Biochemist: We start with a 78-residue minibinder against a DUF5082 domain-containing protein from Aureobasidium pullulans.

Target: MDALNLNIQQLVESHLEANRTFDATKTALQQSDAAHILTKRNLHLTDLALIQRDREYQQISSALIQSKRKEIEQLKYQIEMRHKDIDTAGMTIAFLQDGLSDNAELMSGPYGSIRAATTDHDPTSELAQSIDESLSAGIDFGIESIRRWECEIEKSTTQIMALESQLAN

Starting binder: RRVLPVSSSTSFREIILELLEEDDDDDDDDDDDDDEEEIVLEKGGREATLIIYRDDGNIVVVFENPETGSRFTFVFKL

Modelled complex:
Amino acid sequence: MDALNLNIQQLVESHLEANRTFDATKTALQQSDAAHILTKRNLHLTDLALIQRDREYQQISSALIQSKRKEIEQLKYQIEMRHKDIDTAGMTIAFLQDGLSDNAELMSGPYGSIRAATTDHDPTSELAQSIDESLSAGIDFGIESIRRWECEIEKSTTQIMALESQLAN
Amino acid sequence: RRVLPVSSSTSFREIILELLEEDDDDDDDDDDDDDEEEIVLEKGGREATLIIYRDDGNIVVVFENPETGSRFTFVFKL
Repeated sequence: MDALNLNIQQLVESHLEANRTFDATKTALQQSDAAHILTKRNLHLTDLALIQRDREYQQISSALIQSKRKEIEQLKYQIEMRHKDIDTAGMTIAFLQDGLSDNAELMSGPYGSIRAATTDHDPTSELAQSIDESLSAGIDFGIESIRRWECEIEKSTTQIMALESQLAN
Repeated sequence: RRVLPVSSSTSFREIILELLEEDDDDDDDDDDDDDEEEIVLEKGGREATLIIYRDDGNIVVVFENPETGSRFTFVFKL
């Protein structure tokens, strides 16, 4: 057996193995370069998406703030209207209370006696009672309405304070 | 339509008696469905509208805030 031919064959095979290893490494480097380019592109796309999400968040946040400010303005207007309603109810109550005083004077004086002499039965007592009941009911309704509107003002004020606290944060 | 100050010089009784006197409608052929009277109460630049009318033998009184549209309604049962 020729030992020189065997050594030559082993050297040839080693060279072919080195060439295969070199070609495989070159291919792996090219694949790594392609993957790197793709990763860089994907990072750029992700960065653009994050910028767009931030813009959308800023738009939503601004709209929410504006909505809360508008709600505060509406509540302040409602409070102003309730104060005006309370003032009107106060005028109504005062007017009705004057009616109670005036009616009591008529029934206790000689004017009430003159009126009774011109009617069919004892209408001054029945009329006075009916007027007193109606005046008292109206006054009570006015007072109840004021209490209800004061409660509404308190609720609206609490809502404004809550909204203002949310906007401060 | 009248404008009245909210004061003791204007009597609720006088207004009611005027409406009760109009209850005798034997010569009132052109006002068969319109017994409404509108009075404006005023105090310190604030106004309230008082609307008084008859309904089925009762007297209905409505106090209205013209700025808000809120009103009080009550019935004098006679």

How does it sit?

Structural biologist: Every structure and binding effect here is computed rather than measured. The binder lays several strands and a helix against the target's helices. Its Phe12, Leu41, Leu50 and Phe63 gather around target Phe95, while Phe72, Phe74 and Phe76 on its fifth strand cover a surface including target Leu135, Gly138 and Phe141. At a polar patch, binder Asn65, Thr68 and Ser70 hydrogen-bond to target Asp85. We'll compare each variant with the parent, meaning the best design so far.

Biochemist: Does T10I+L50V reduce the binder's affinity for the target?

Structural biologist: No, predicted affinity stays about the same, and the parent is kept. Binder Thr10, in a loop, grazes target Phe95, and Leu50, on the third strand, rests against it. Neither replacement holds a steady contact, while binder Phe12 gains one with target Gly99. The Leu50 contact seems dispensable in this combination.

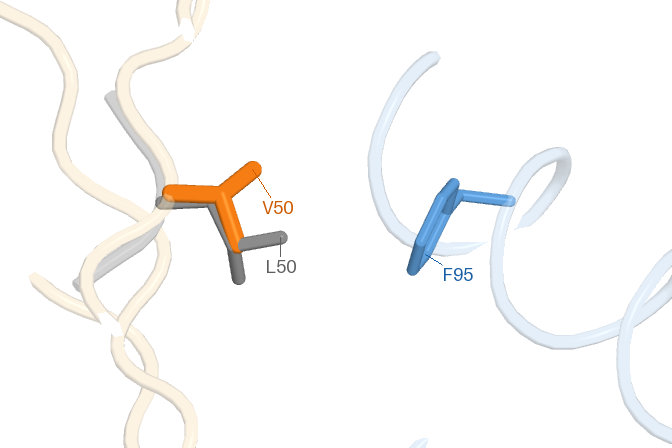
L50V beside target Phe95, with the old side chain gray, the new one orange and the target blue. Here and below, any dashes link polar atoms that lie close in one sampled model; a bond that most other predictions lack is treated as absent in the text.

Biochemist: If the E67Q+F74Q variant were made, would it lose grip?

Structural biologist: Yes, its grip is expected to loosen. In the parent, loop residue Glu67 forms a salt bridge with target Lys84, and binder Phe74 lies against target Leu96 and Gly138. The swaps remove a charge and put a polar amide on a nonpolar surface. Either could hurt, but the variant has no reliable modelled placement.

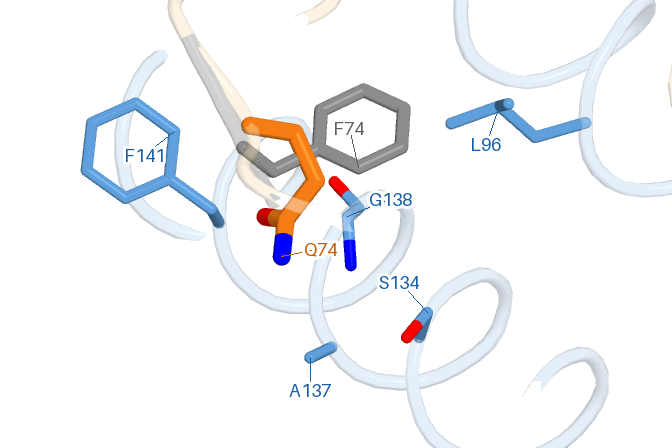
F74Q among target Leu96, Ser134, Gly138 and Phe141.

Biochemist: Is it correct to say that R46N+T68M outperforms the parent?

Structural biologist: No, it underperforms in the prediction, and its position on the target is uncertain. Binder Arg46, on the third strand, pairs with target Asp87, while loop residue Thr68 touches target Met81 and hydrogen-bonds to Asp85. Asparagine lacks the charge and methionine the hydroxyl, so either loss might matter.

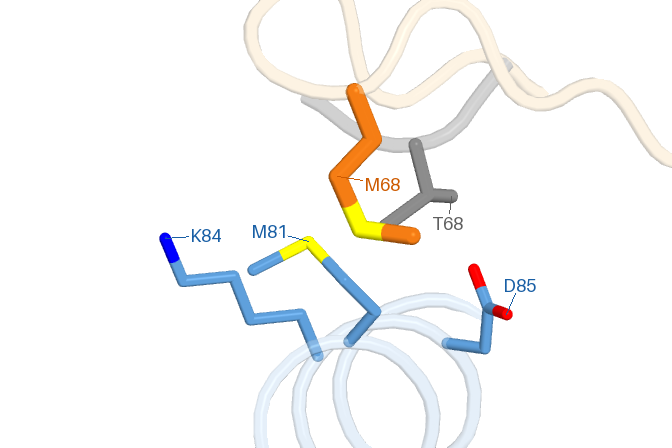
T68M near target Met81, Lys84 and Asp85.

Biochemist: Does N65V reduce affinity?

Structural biologist: Yes, it lowers predicted affinity. From the binder's fourth strand, Asn65 hydrogen-bonds to target Asp85, Thr88 and the backbone of Lys84. Valine's side chain can make none of those bonds, which probably explains the drop, though no dependable arrangement emerges for the variant.

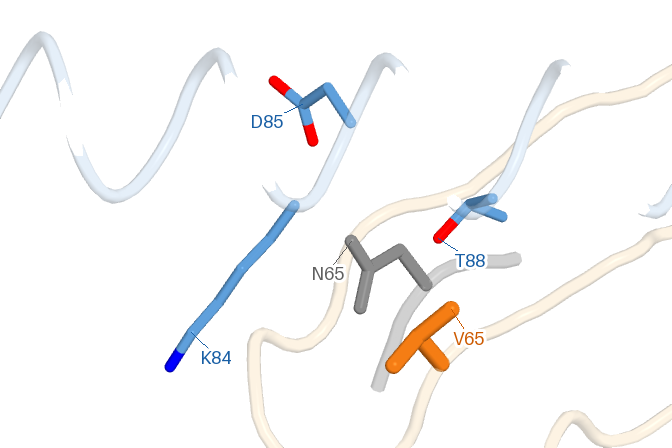
N65V with target Lys84, Asp85 and Thr88.

Biochemist: Would the binder lose grip with N65L?

Structural biologist: Yes, the modelled grip loosens, again without a trustworthy placement. Leucine is closer to asparagine in shape, yet equally unable to hydrogen-bond to target Asp85 or Thr88. Together, these swaps suggest that the position needs polar chemistry.

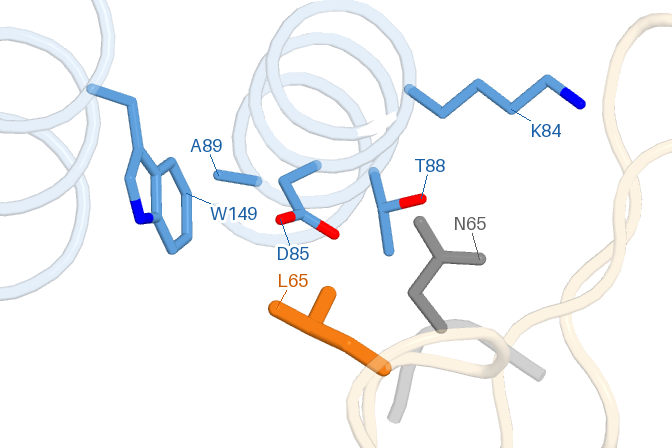
N65L amid target Lys84, Asp85, Thr88, Ala89 and Trp149.

Biochemist: Is it fair to say I15W outperforms the parent?

Structural biologist: No, it is predicted to bind less well. Ile15, in the binder's helix, only brushes target Phe95. A bulky indole might crowd that spot or disturb the binder's own packing, but the new contacts are too uncertain to tell.

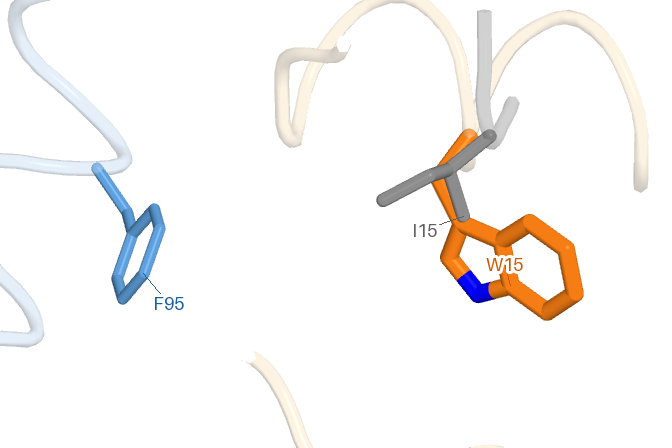
I15W next to target Phe95.

Biochemist: Does L17D+R46L weaken binding?

Structural biologist: Yes, computed binding weakens, and the complex is poorly defined. Binder Leu17 has no stable target contact, though aspartate could destabilize its helix. Leucine at binder position 46 gives up the salt bridge to target Asp87. I can't assign the loss to either swap alone.

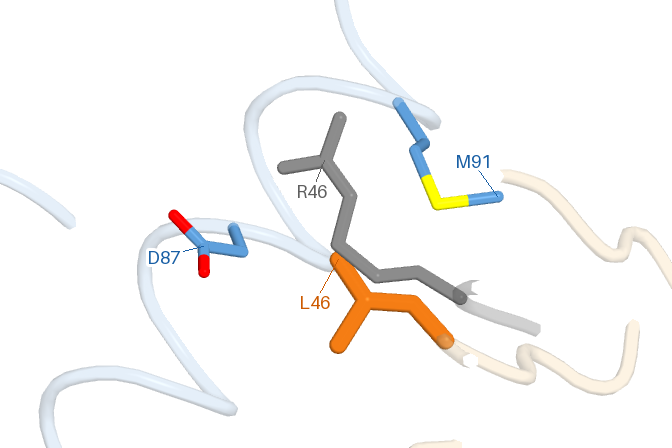
R46L alongside target Asp87 and Met91.

Biochemist: If F72M+V75T were made, would its grip loosen?

Structural biologist: No, its predicted grip is about the same, so the parent stays. Binder Phe72 contacts target Ala89, Phe141 and Trp149. Methionine keeps these and adds Thr92 and Gly142, suggesting that a flexible hydrophobic chain can stand in for the ring. Further along that strand, position 75 skims target Ser134 as either valine or threonine.

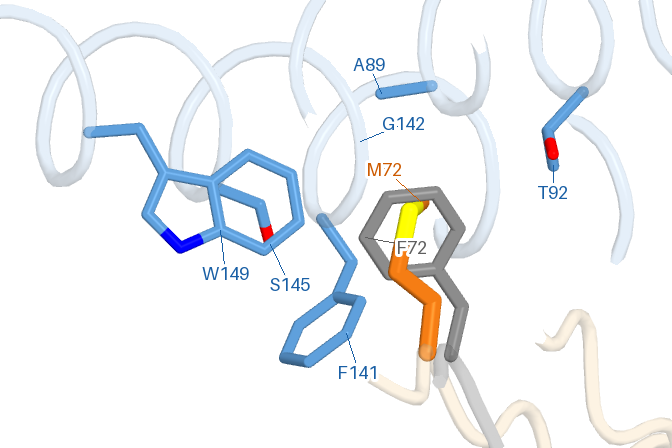
F72M among target Ala89, Thr92, Phe141, Gly142 and Trp149.

Biochemist: Does S8H outperform the parent?

Structural biologist: No, predicted performance is on par, and the swap isn't kept. Neither serine nor histidine in this binder loop engages the target steadily. The hydrogen bond from binder Ser11 to target Asp102 disappears, apparently at little cost.

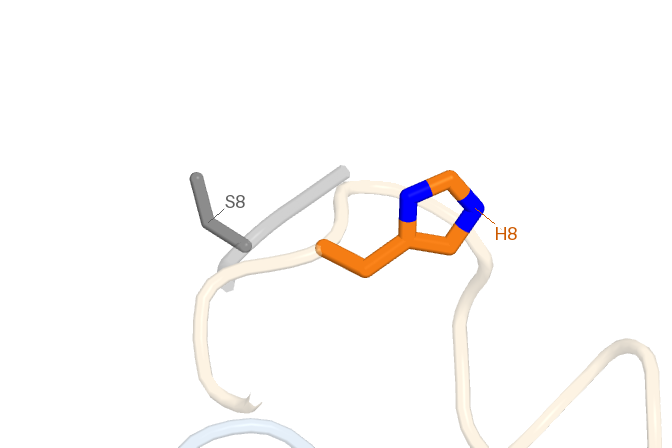
S8H, with the old binder laid onto the new pose and no target residue close enough to draw.

Biochemist: Does K43W+F72T reduce affinity?

Structural biologist: Yes, computed affinity falls, with no clear binding arrangement. Lys43, on the binder's second strand, has only glancing contact with target Met91. Threonine at binder position 72 is probably too small and polar to cover target Ala89, Phe141 and Trp149 as phenylalanine does, although the added tryptophan could also be responsible.

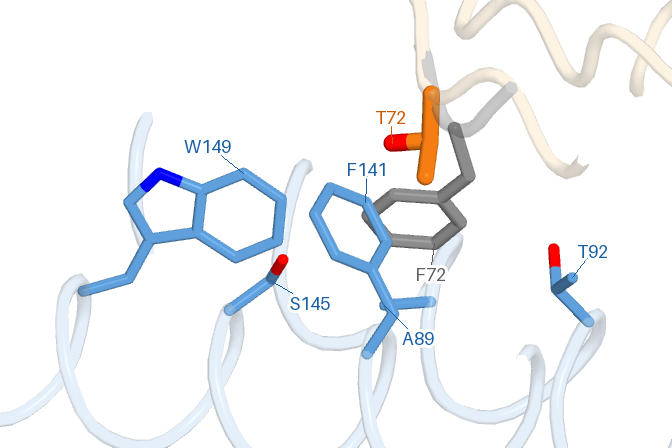
F72T near target Ala89, Thr92, Phe141 and Trp149.

Biochemist: Would an F76V variant lose grip?

Structural biologist: No, its grip is predicted to tighten, and it becomes the parent. Binder Phe76 lies against target Ser134 and Leu135, whereas valine keeps only Ser134. Elsewhere, binder Lys43 settles onto target Met91, and binder Ser11 loses its bond to target Asp102. The contacts don't readily explain the gain. Perhaps a smaller, beta-branched residue suits the strand and lets it seat better.

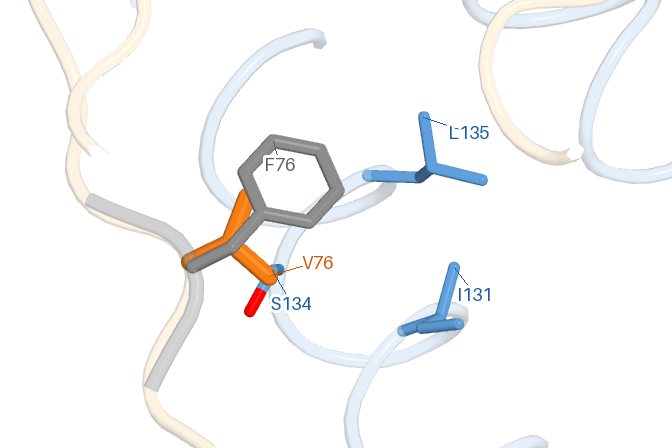
F76V beside target Ile131, Ser134 and Leu135.

Biochemist: Is it correct that S11T+F72W outperforms this parent?

Structural biologist: Correct, it does in the prediction, and both swaps carry forward. In this parent, Phe72 meets target Thr92, Phe141 and Gly142, and tryptophan extends that to Gly138. Glycines leave room on a helix face, which may suit the broad ring. Binder Ser11, in a loop, grazes target Phe95 and Gly99, and threonine also brushes Asp98. Binder Leu78 gains contact with target Leu127. Tryptophan is a plausible contributor, but its effect isn't isolated.

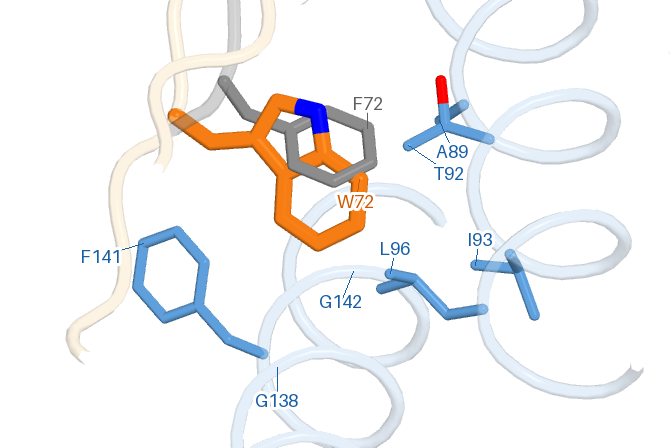
F72W among target Thr92, Ile93, Leu96, Gly138, Phe141 and Gly142.

Biochemist: Does L20D+E67W lower affinity?

Structural biologist: Yes, predicted affinity drops sharply, and the binder can't be placed reliably. The parent's helix rests Leu20 against target Leu127, a nonpolar partner ill suited to aspartate. Tryptophan at binder position 67 cannot keep the salt bridge to target Lys84. Both changes may contribute.

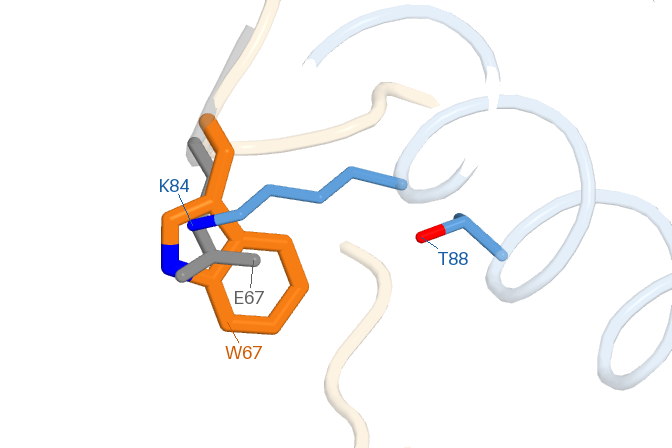
E67W near target Lys84 and Thr88.

Biochemist: Would D35L loosen the binder's grip?

Structural biologist: No, the expected grip is much the same, and the parent stands. Position 35 lies in the binder's acidic loop, where neither side chain has a lasting target contact. Binder Leu78 slips off target Leu127 with no evident penalty.

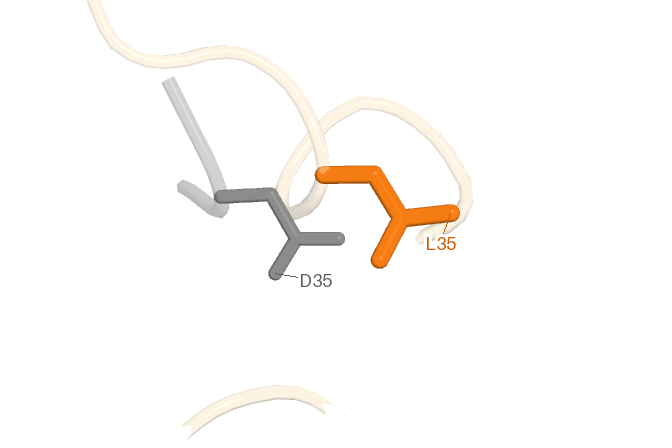
D35L, with no target residue near enough to draw.

Biochemist: Would you say R46I+T73F outperforms the parent?

Structural biologist: Yes, it is predicted to bind better and becomes the new parent. Binder position 46 trades its salt bridge with target Asp87 for packing against Asp87, Thr88 and Met91. On the fifth strand, Thr73 has no steady partner, while phenylalanine lightly touches target Phe141. Binder Phe74 also gains Phe141, though binder Asn65 loses its hydrogen bond to target Thr88, and binder Trp72 and Leu78 lose their packing against target Thr92 and Leu127, respectively.

The new nonpolar packing may outweigh those losses. Asparagine and leucine at position 46 appear in poorer variants, but each has a different companion swap, so we can't tell whether isoleucine's shape makes the difference.

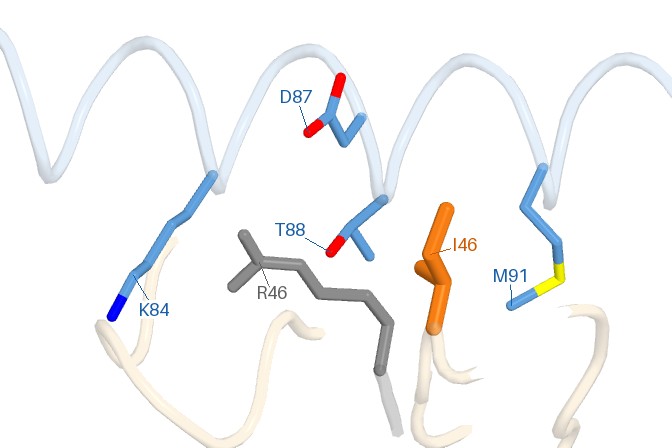
R46I with target Lys84, Asp87, Thr88 and Met91.

Biochemist: Does E47P+V75T reduce affinity?

Structural biologist: Yes, it greatly reduces predicted affinity. Binder Glu47 only skims target Thr88 and Met91, and binder Val75 skims target Ser134. The replacements make backbone hydrogen bonds to Thr88 and Ser134, respectively. Binder Asn65 gains bonds to target Lys84 and Thr88, and binder Arg13 meets target Gly99. However, binder Trp72 loses target Leu96, and binder Phe74 loses target Phe141.

Proline may distort the third strand, and V75T appears earlier in a neutral variant, so I suspect E47P without being sure. The added hydrogen bonds don't seem to make up for the lost aromatic packing.

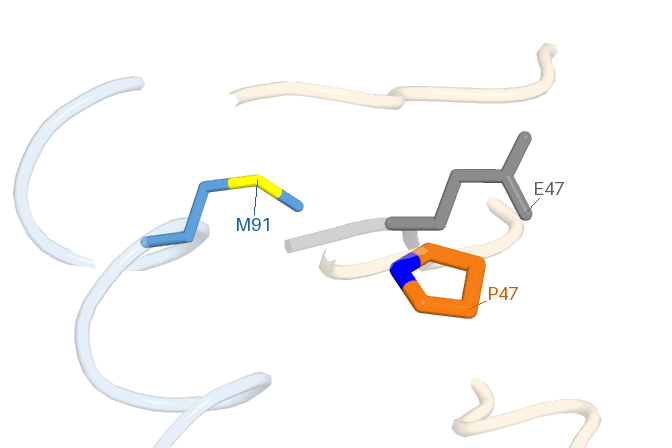
E47P beside target Met91.

Biochemist: Which design comes out best overall?

Structural biologist: The one carrying S11T+R46I+F72W+T73F+F76V. It is predicted to bind far better than the start, with moderate confidence in its modelled interface.

Final binder: RRVLPVSSSTTFREIILELLEEDDDDDDDDDDDDDEEEIVLEKGGIEATLIIYRDDGNIVVVFENPETGSRWFFVVKL

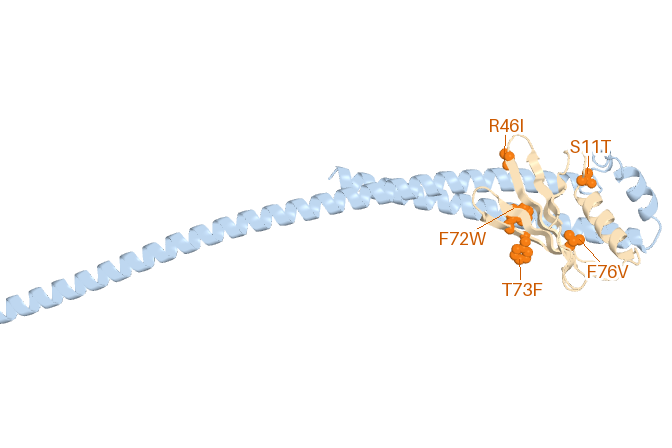
The whole final complex, with the target pale blue, the binder pale orange and side chains that differ from the start as orange spheres.

Biochemist: So what does this target want from a binder?

Structural biologist: The predictions favor broad hydrophobic coverage beside a polar anchor. Binder Phe12, Ile15, Leu41 and Phe63 cover the patch around target Phe95 and Leu96, while binder Ile16 and Leu20 meet target Ile131 and Leu127. Large nonpolar side chains suit binder positions 72 and 74, over target Gly138 and Phe141. At binder position 76, compact valine is preferred to phenylalanine, and Ile46 with Phe73 is favored as a pair.

For the anchor, the predictions favor keeping binder Asn65, Thr68 and Ser70 as hydrogen-bond partners for target Asp85, with binder Glu67 opposite target Lys84. The clearest things to avoid in the binder are valine or leucine at 65 and tryptophan at 15. Paired swaps also argue, less directly, against polar residues at 72 or 74, aspartate at helix positions 17 or 20, losing the charge at 67, and proline at strand position 47.